A nanobody against a bacterial DUF86 protein

The binder covers a largely helical surface of its target, a bacterial DUF86 domain-containing protein, where leucine, isoleucine and methionine side chains lie among acidic ones. The binder is a nanobody, with three variable loops, CDR1 to CDR3, on a supporting framework. All structures and outcomes here are computed rather than measured, with each mutation judged by how its modelled interface scores.

Target sequence: MLDQTLTTNKINDIRNYLDELLPLLKKESREIIDESLVLHTVERLFQLIVDSAIDLNTHIISQSHLAVPADYQSTFIVLGENKILPMEFALEIAPSVGLRNLIVHKYGNVDMKRMVDDIKNNIGDYLQYLKLVSATVINID

Starting nanobody: QVQLQESGGGLVQPGGSLRLSCAASGSSLSDYNVGWYRQPPGKQREWVATILPNGKIYYADSVKGRFAISRDNAKNTVYLQMNDLKPEDTAVYYCNAKNYGGSSWGQGTQVTVSS

In silico complex, binder last:
Amino acid sequence: MLDQTLTTNKINDIRNYLDELLPLLKKESREIIDESLVLHTVERLFQLIVDSAIDLNTHIISQSHLAVPADYQSTFIVLGENKILPMEFALEIAPSVGLRNLIVHKYGNVDMKRMVDDIKNNIGDYLQYLKLVSATVINID
Amino acid sequence: QVQLQESGGGLVQPGGSLRLSCAASGSSLSDYNVGWYRQPPGKQREWVATILPNGKIYYADSVKGRFAISRDNAKNTVYLQMNDLKPEDTAVYYCNAKNYGGSSWGQGTQVTVSS
């Protein structure tokens, strides 16, 4: 059974993180990198968005009596396979988990400008994700 | 950073077959979601098929059962086998490689299905 309070709170968290992150991403990538507090905030907000989405995916999968996949990218794919998300969109957004992992682990000499550019390129998918999952939750409440 | 080159398009009669190739340079495709998209005349680009790094494959409903996507990592190439072609399959076909760093697109190859 879907926990409406948990689901609604997670959706609201994602929305709030996006509202904070999007204005920061309007800065040039070099400006973001050169201001360490801005850079750390961008990294943390992106991580929180992705992790909150994975948590929500996992909750939806469990409530639908589906097997929870072993890896985080696959949580999006399972939603696509079960038509909870459009399959094309699930395939589009799933790779962003790799970016979240890069940010958390920062292997070797990570190109910070490329990393910030990648965040900018991936963030629009989370706006669309929010629309799609919000429609699902609203129909249940 | 990855560069993609499509080939194998052409003119074919309804019911015929074509095999498209997407050859990559600059990076290995083995870690990318590689997909085929098409743009019919006067329409927006639409998704056709995708193969994941783990080998899982997904098709749009309109091509399921007629098209087959495959990957040859040794040749750094992805293929789209198109069978039982219909006039509605007429489009420019594009290869796309996607990871967390974004999408890379090829220049496209024309497929025309006409009697």

Residues are numbered sequentially along each chain, not by an antibody scheme. At the start, the binder's Trp47, Thr50, Leu52 and Tyr58 gather around the target's Leu91, while CDR3 reaches from the target's Glu92 to its Asn122.

The first step is Y100L, in CDR3. The binder's Tyr100 lies against the target's Gly98, Leu99 and Leu102, and its backbone hydrogen-bonds to Asn122. The mutant is predicted to bind more weakly and is set aside. Leucine keeps the backbone bond but no longer reaches Leu102, and the binder's Asn33 loses its bond to the target. The smaller side chain probably covers this nonpolar patch less well.

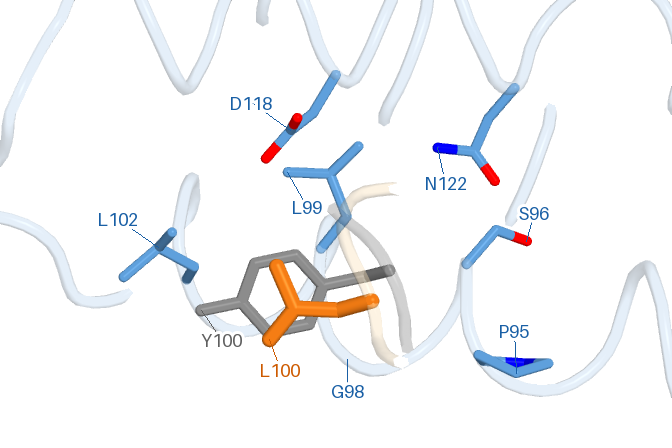
Y100L near the target's Gly98, Leu99 and Leu102, with the old side chain gray, the new one orange and target residues blue. Here and below, any dashes link polar atoms that lie close in one sampled model; only those that persist from model to model count as bonds in the text.

Next, N33T alters CDR1, where Asn33 hydrogen-bonds to the backbone of the target's Leu91. By the score, the result is inferior to the starting design. Threonine only grazes the target's Pro95, and its shorter reach may explain the missing bond.

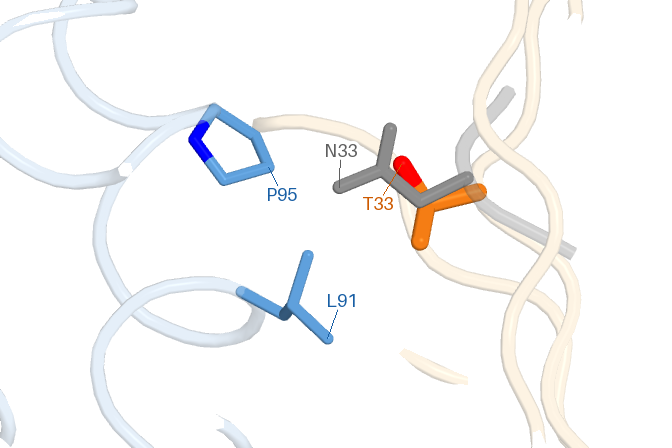
N33T with the target's Leu91 and Pro95.

The third step combines K98R and Y100F. The binder's Lys98 forms a salt bridge with the target's Glu92, and Tyr100 covers the patch around the target's Leu99. This pair is predicted to bind more tightly and becomes the best design so far. Arg98 bridges to the target's Glu88, hydrogen-bonds to the Leu91 backbone and rests against Leu91, Glu92 and Pro95. Phe100 retains the tyrosine's contacts and adds Asp118. The nanobody also shifts, so that its Asn33 bonds to the target's Gln73, its Asn54 bonds to Asp71 and its Leu52 meets Ile77. Either mutation, or the two together, could account for the gain.

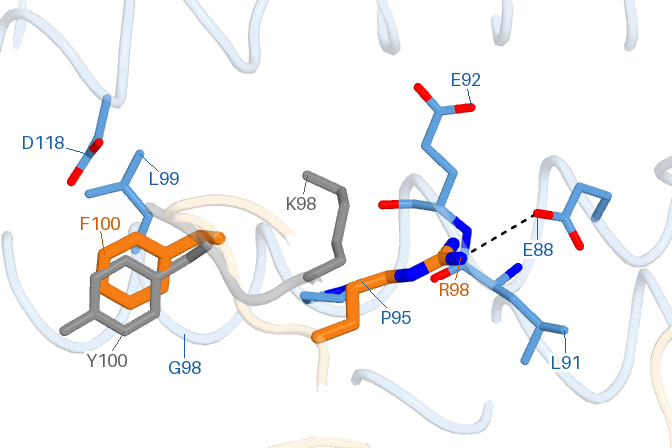
K98R and Y100F with the target's Glu88, Leu91, Glu92, Leu99 and Asp118.

On this new background, N99T replaces a CDR3 asparagine that just brushes the target's Pro95. The mutation is predicted to be damaging and is dropped. Threonine makes the same faint contact, so nothing local explains the result, although the binder's Arg98 loses its salt bridge and Leu52 leaves the target's Ile77.

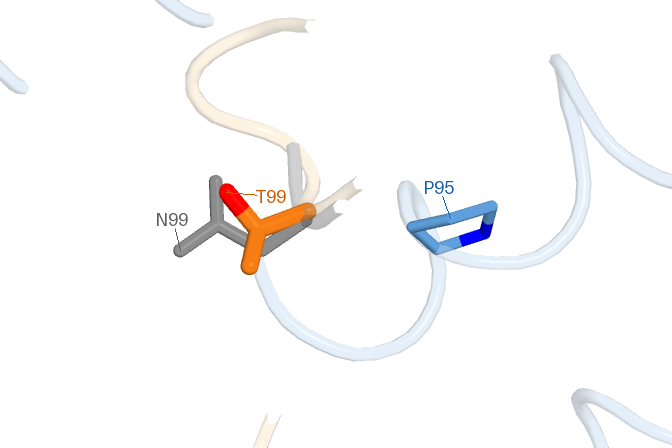
N99T beside the target's Pro95.

L52I and F100M then arrive together. Leu52, in CDR2, touches the target's Ile77, while Phe100 spans its Gly98, Leu99, Leu102 and Asp118. The score is essentially unchanged, and the best design so far stands. Ile52 makes only a glancing contact with the target's Leu91, and Met100 keeps Gly98, Leu99 and the backbone bond. The nanobody shifts and recovers several of its starting contacts, which may offset those it loses.

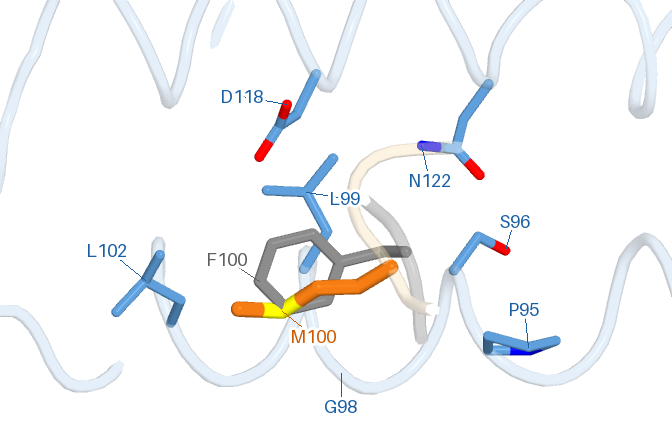
F100M with the target's Gly98, Leu99, Leu102 and Asp118.

The sixth step, K56S, shortens a CDR2 lysine that makes only slight contact with the target's Asp71 and Ser74. Tighter binding is predicted, and the mutation is carried forward with K98R and Y100F. Ser56 hydrogen-bonds to Asp71, and the framework's Tyr37 gains a bond to the target's Glu88. A lysine might seem the natural partner for an aspartate, but this one formed no salt bridge. A short hydroxyl side chain seems to suit the distance better and has less flexibility to lose on binding.

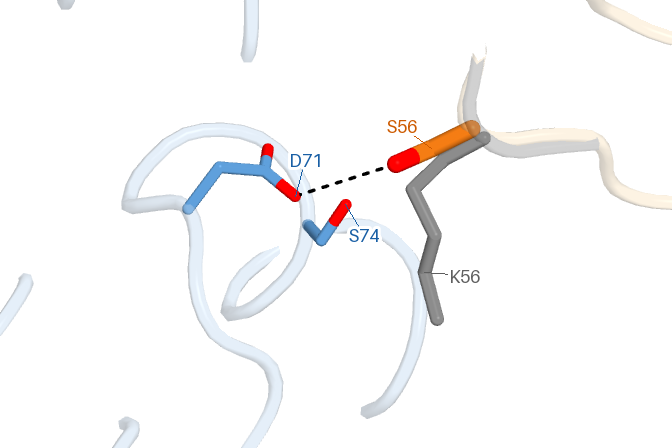
K56S with the target's Asp71 and Ser74.

G102S adds a side chain at the binder's Gly102, a CDR3 residue with no consistent target contact. The mutant is predicted to bind much more weakly and is rejected. Serine scarcely reaches the target's Arg114, while Phe100 and Arg98 lose their hydrogen bonds to the target's Asn122 and Leu91. Glycine permits backbone angles that other residues resist, so it may let the loop place these neighbours.

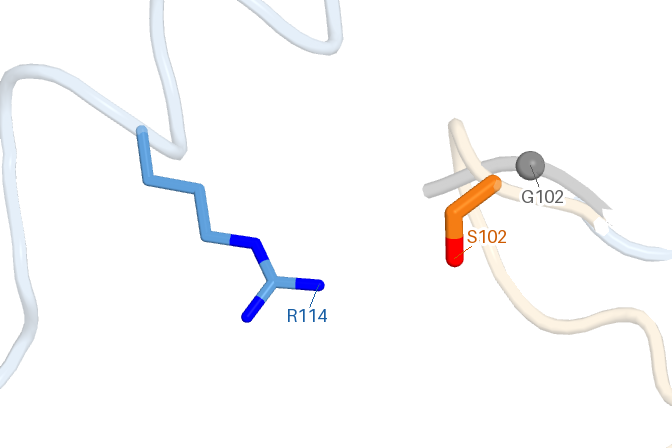
G102S near the target's Arg114.

N99T is now made in the design carrying Ser56, where Asn99 still skims the target's Pro95. This time it is predicted to be tolerated, though without a gain, so asparagine stays. The contacts do not change. The effect of this mutation may depend on the background, or the earlier loss may partly reflect variation in the prediction.

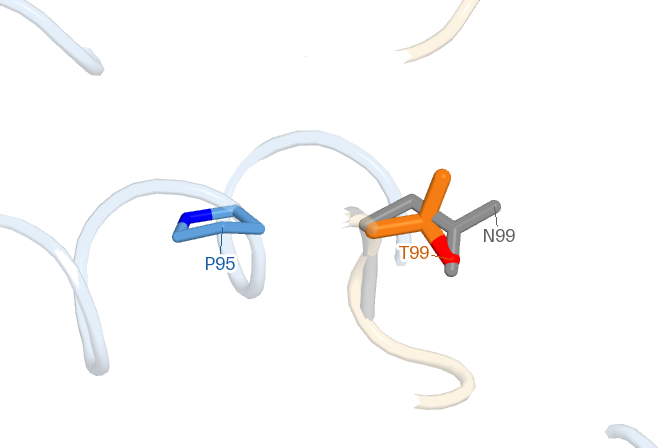
N99T and the target's Pro95, in the design carrying Ser56.

The ninth step pairs N99G with F100G, removing both the side chain beside the target's Pro95 and the ring on its Leu99 patch. The result is far inferior by the score and is discarded. Gly100 preserves the backbone bond to the target's Asn122 but none of the packing. Uncovering the patch is a likely cause, although two new glycines could also loosen the loop.

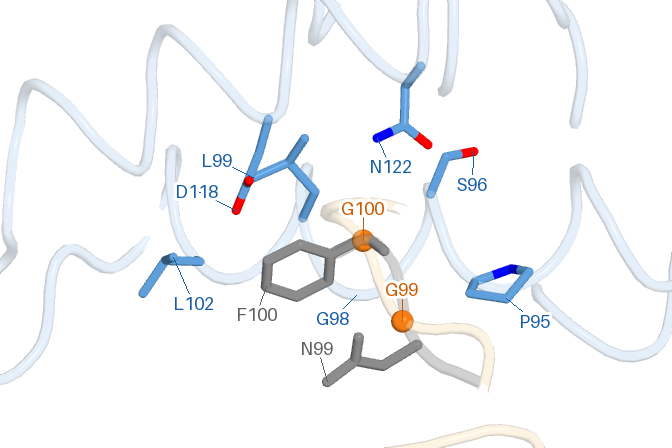
N99G and F100G with the target's Pro95, Leu99, Leu102 and Asn122.

L52M and F100V change the leucine on the target's Ile77 and the same phenylalanine. Much weaker binding is predicted, and neither is kept. Met52 touches the target's Gln73 as well as Ile77. Val100 meets Pro95 and Leu99 but gives up Gly98, Leu102 and Asp118, and Arg98 loses its salt bridge. A short, branched side chain may be unable to span the patch, but the methionine could share the blame.

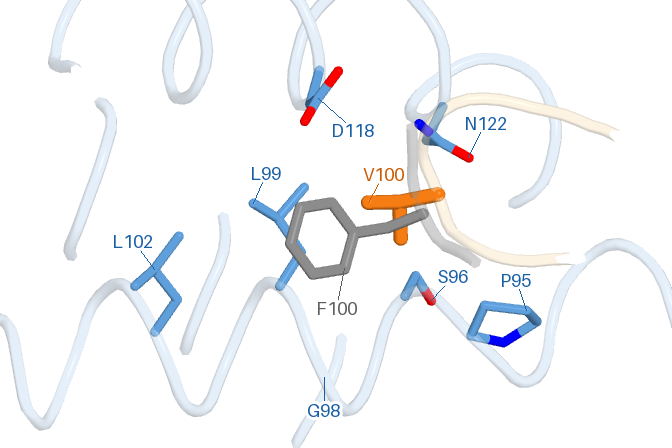
F100V with the target's Pro95, Gly98, Leu99 and Leu102.

L52Y and N54G both fall in CDR2, where Leu52 contacts the target's Ile77 and Asn54 hydrogen-bonds to its Asp71. Together they are predicted to be severely damaging and are set aside. Tyr52 lies against the target's Gln73 and Ile77, Gly54 makes no lasting contact, and the binder's Tyr37 and Arg98 lose their polar links to Glu88. The bulky ring may displace the nanobody, or the lost contact with Asp71 may matter; this step cannot separate the two.

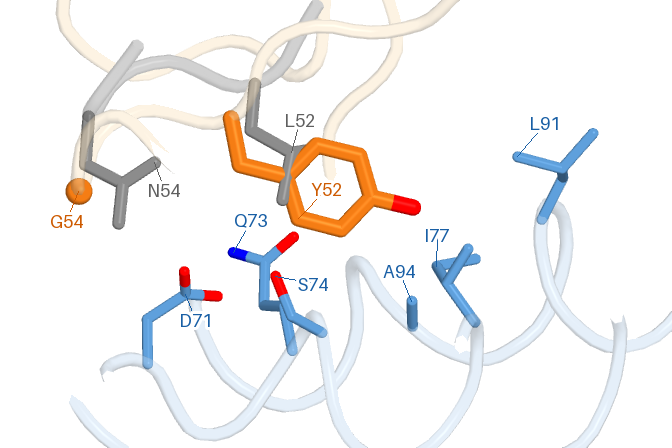
L52Y and N54G with the target's Asp71, Gln73 and Ile77.

N33D puts a charge on the CDR1 residue that now hydrogen-bonds to the target's Gln73. The mutant scores about level with the best design so far, which is retained. Aspartate has nearly the shape of asparagine and keeps the bond, which probably explains the tolerance. The polar links to the target's Glu88 disappear here too, without evident cost.

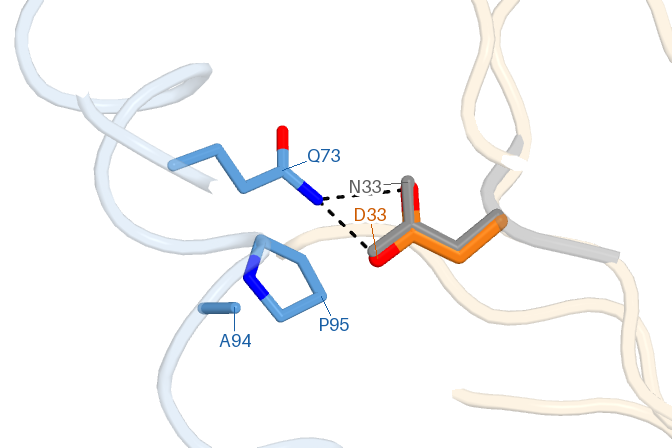
N33D with the target's Gln73 and Pro95.

R98S removes the arginine that bridges to the target's Glu88 and contacts its Leu91, Glu92 and Pro95. The mutation is predicted to be neutral and is not adopted. Serine keeps only a faint contact with Pro95, so the contacts alone would suggest a loss. Perhaps an exposed salt bridge gains little over the same charges interacting with water. The result cautions against crediting the third step to arginine just because it touches so much.

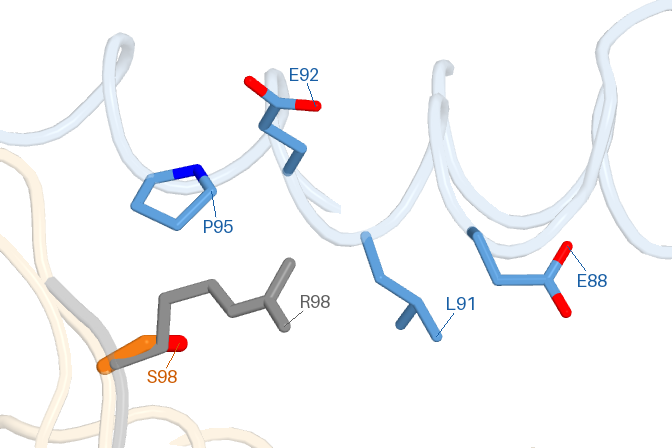
R98S with the target's Glu88, Leu91, Glu92 and Pro95.

T50N changes a CDR2 threonine that rests on the target's Leu91. This design is predicted to bind more weakly, so threonine remains. Asn50 still touches Leu91, but the binder's Leu52 moves from the target's Ile77 to Gln73 and Ser74. A polar amide is probably a poorer neighbour for leucine than threonine, with its methyl group.

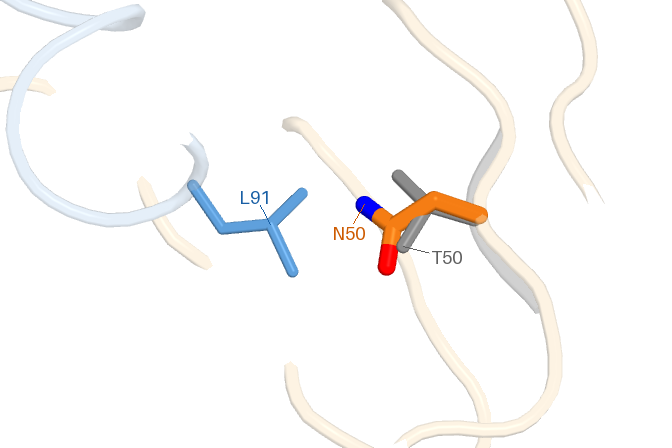
T50N against the target's Leu91.

G101P replaces a CDR3 glycine in slight contact with the target's Asp118. By the score it is greatly inferior, and it is dropped. Proline gains contacts with the target's Leu102 and Arg114, including a backbone hydrogen bond to the latter, but the nanobody shifts and its Leu52 and Asn54 lose their links to Ile77 and Asp71. The rigid ring probably reshapes the loop at the expense of the wider interface.

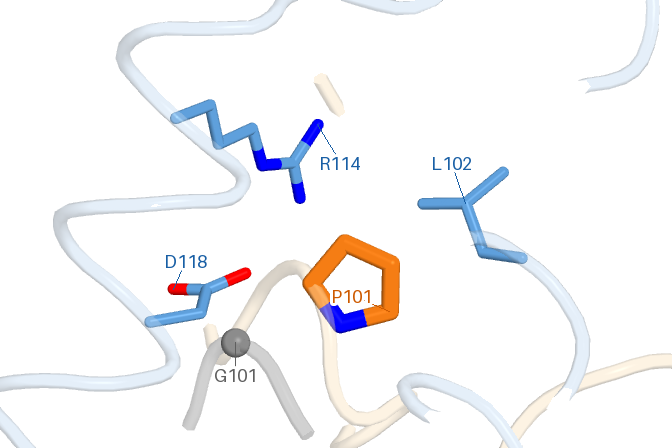
G101P with the target's Leu102, Arg114 and Asp118.

N54E substitutes glutamate for the CDR2 asparagine bonded to the target's Asp71. It is predicted to be tolerated but brings no advantage, and is not kept. Glu54 still touches Asp71, with like charges close together in place of the hydrogen bond. The contacts do not explain why this costs so little, though Ser56 still provides a partner for the aspartate.

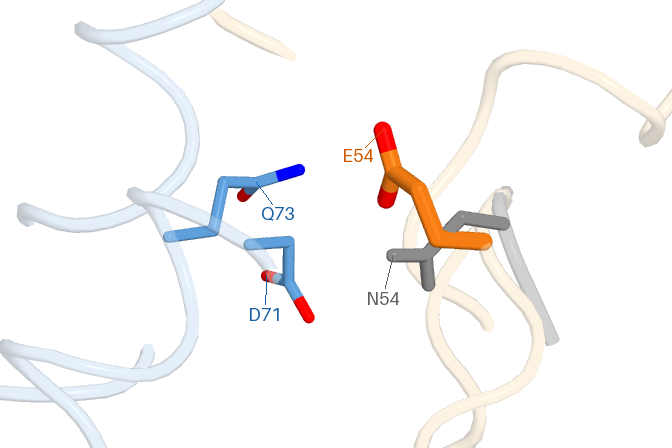
N54E with the target's Asp71 and Gln73.

The best design overall is the one from the sixth step, carrying K56S, K98R and Y100F. It is predicted to bind much more tightly than the starting nanobody, and its interface is modelled with confidence.

Final nanobody: QVQLQESGGGLVQPGGSLRLSCAASGSSLSDYNVGWYRQPPGKQREWVATILPNGSIYYADSVKGRFAISRDNAKNTVYLQMNDLKPEDTAVYYCNARNFGGSSWGQGTQVTVSS

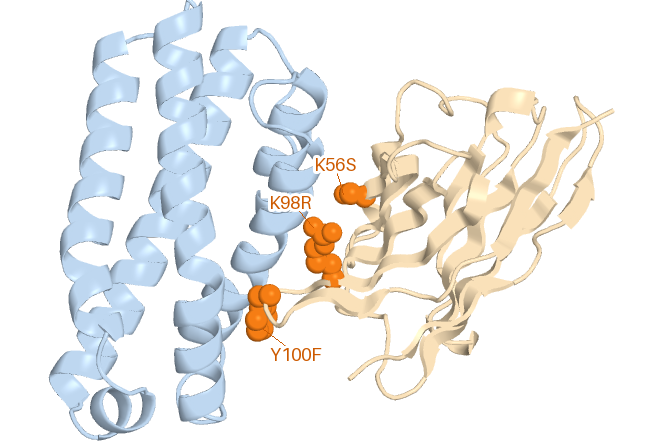
The final complex, with the target pale blue, the binder pale orange and the side chains that differ from the start as orange spheres.

For this target, the predictions favor nonpolar cover for two patches. The binder's Trp47, Thr50, Leu52 and Tyr58 cover the target's Ile77, Met87 and Leu91, although Trp47 and Tyr58 were never varied. Phe100 covers the patch around the target's Leu99 and Leu102, where a large nonpolar side chain appears most suitable: methionine is tolerated alongside L52I, whereas designs with leucine, valine or glycine score lower. At the polar edge, the predictions favor serine at binder position 56, facing the target's Asp71, and asparagine or aspartate at 33, facing Gln73. Charge at binder positions 54 and 98 matters less than the contacts suggest. The changes to avoid are a small residue at 100, asparagine at 50, tyrosine at 52 combined with glycine at 54, and proline at 101 or serine at 102, where the glycines seem to support the shape of CDR3.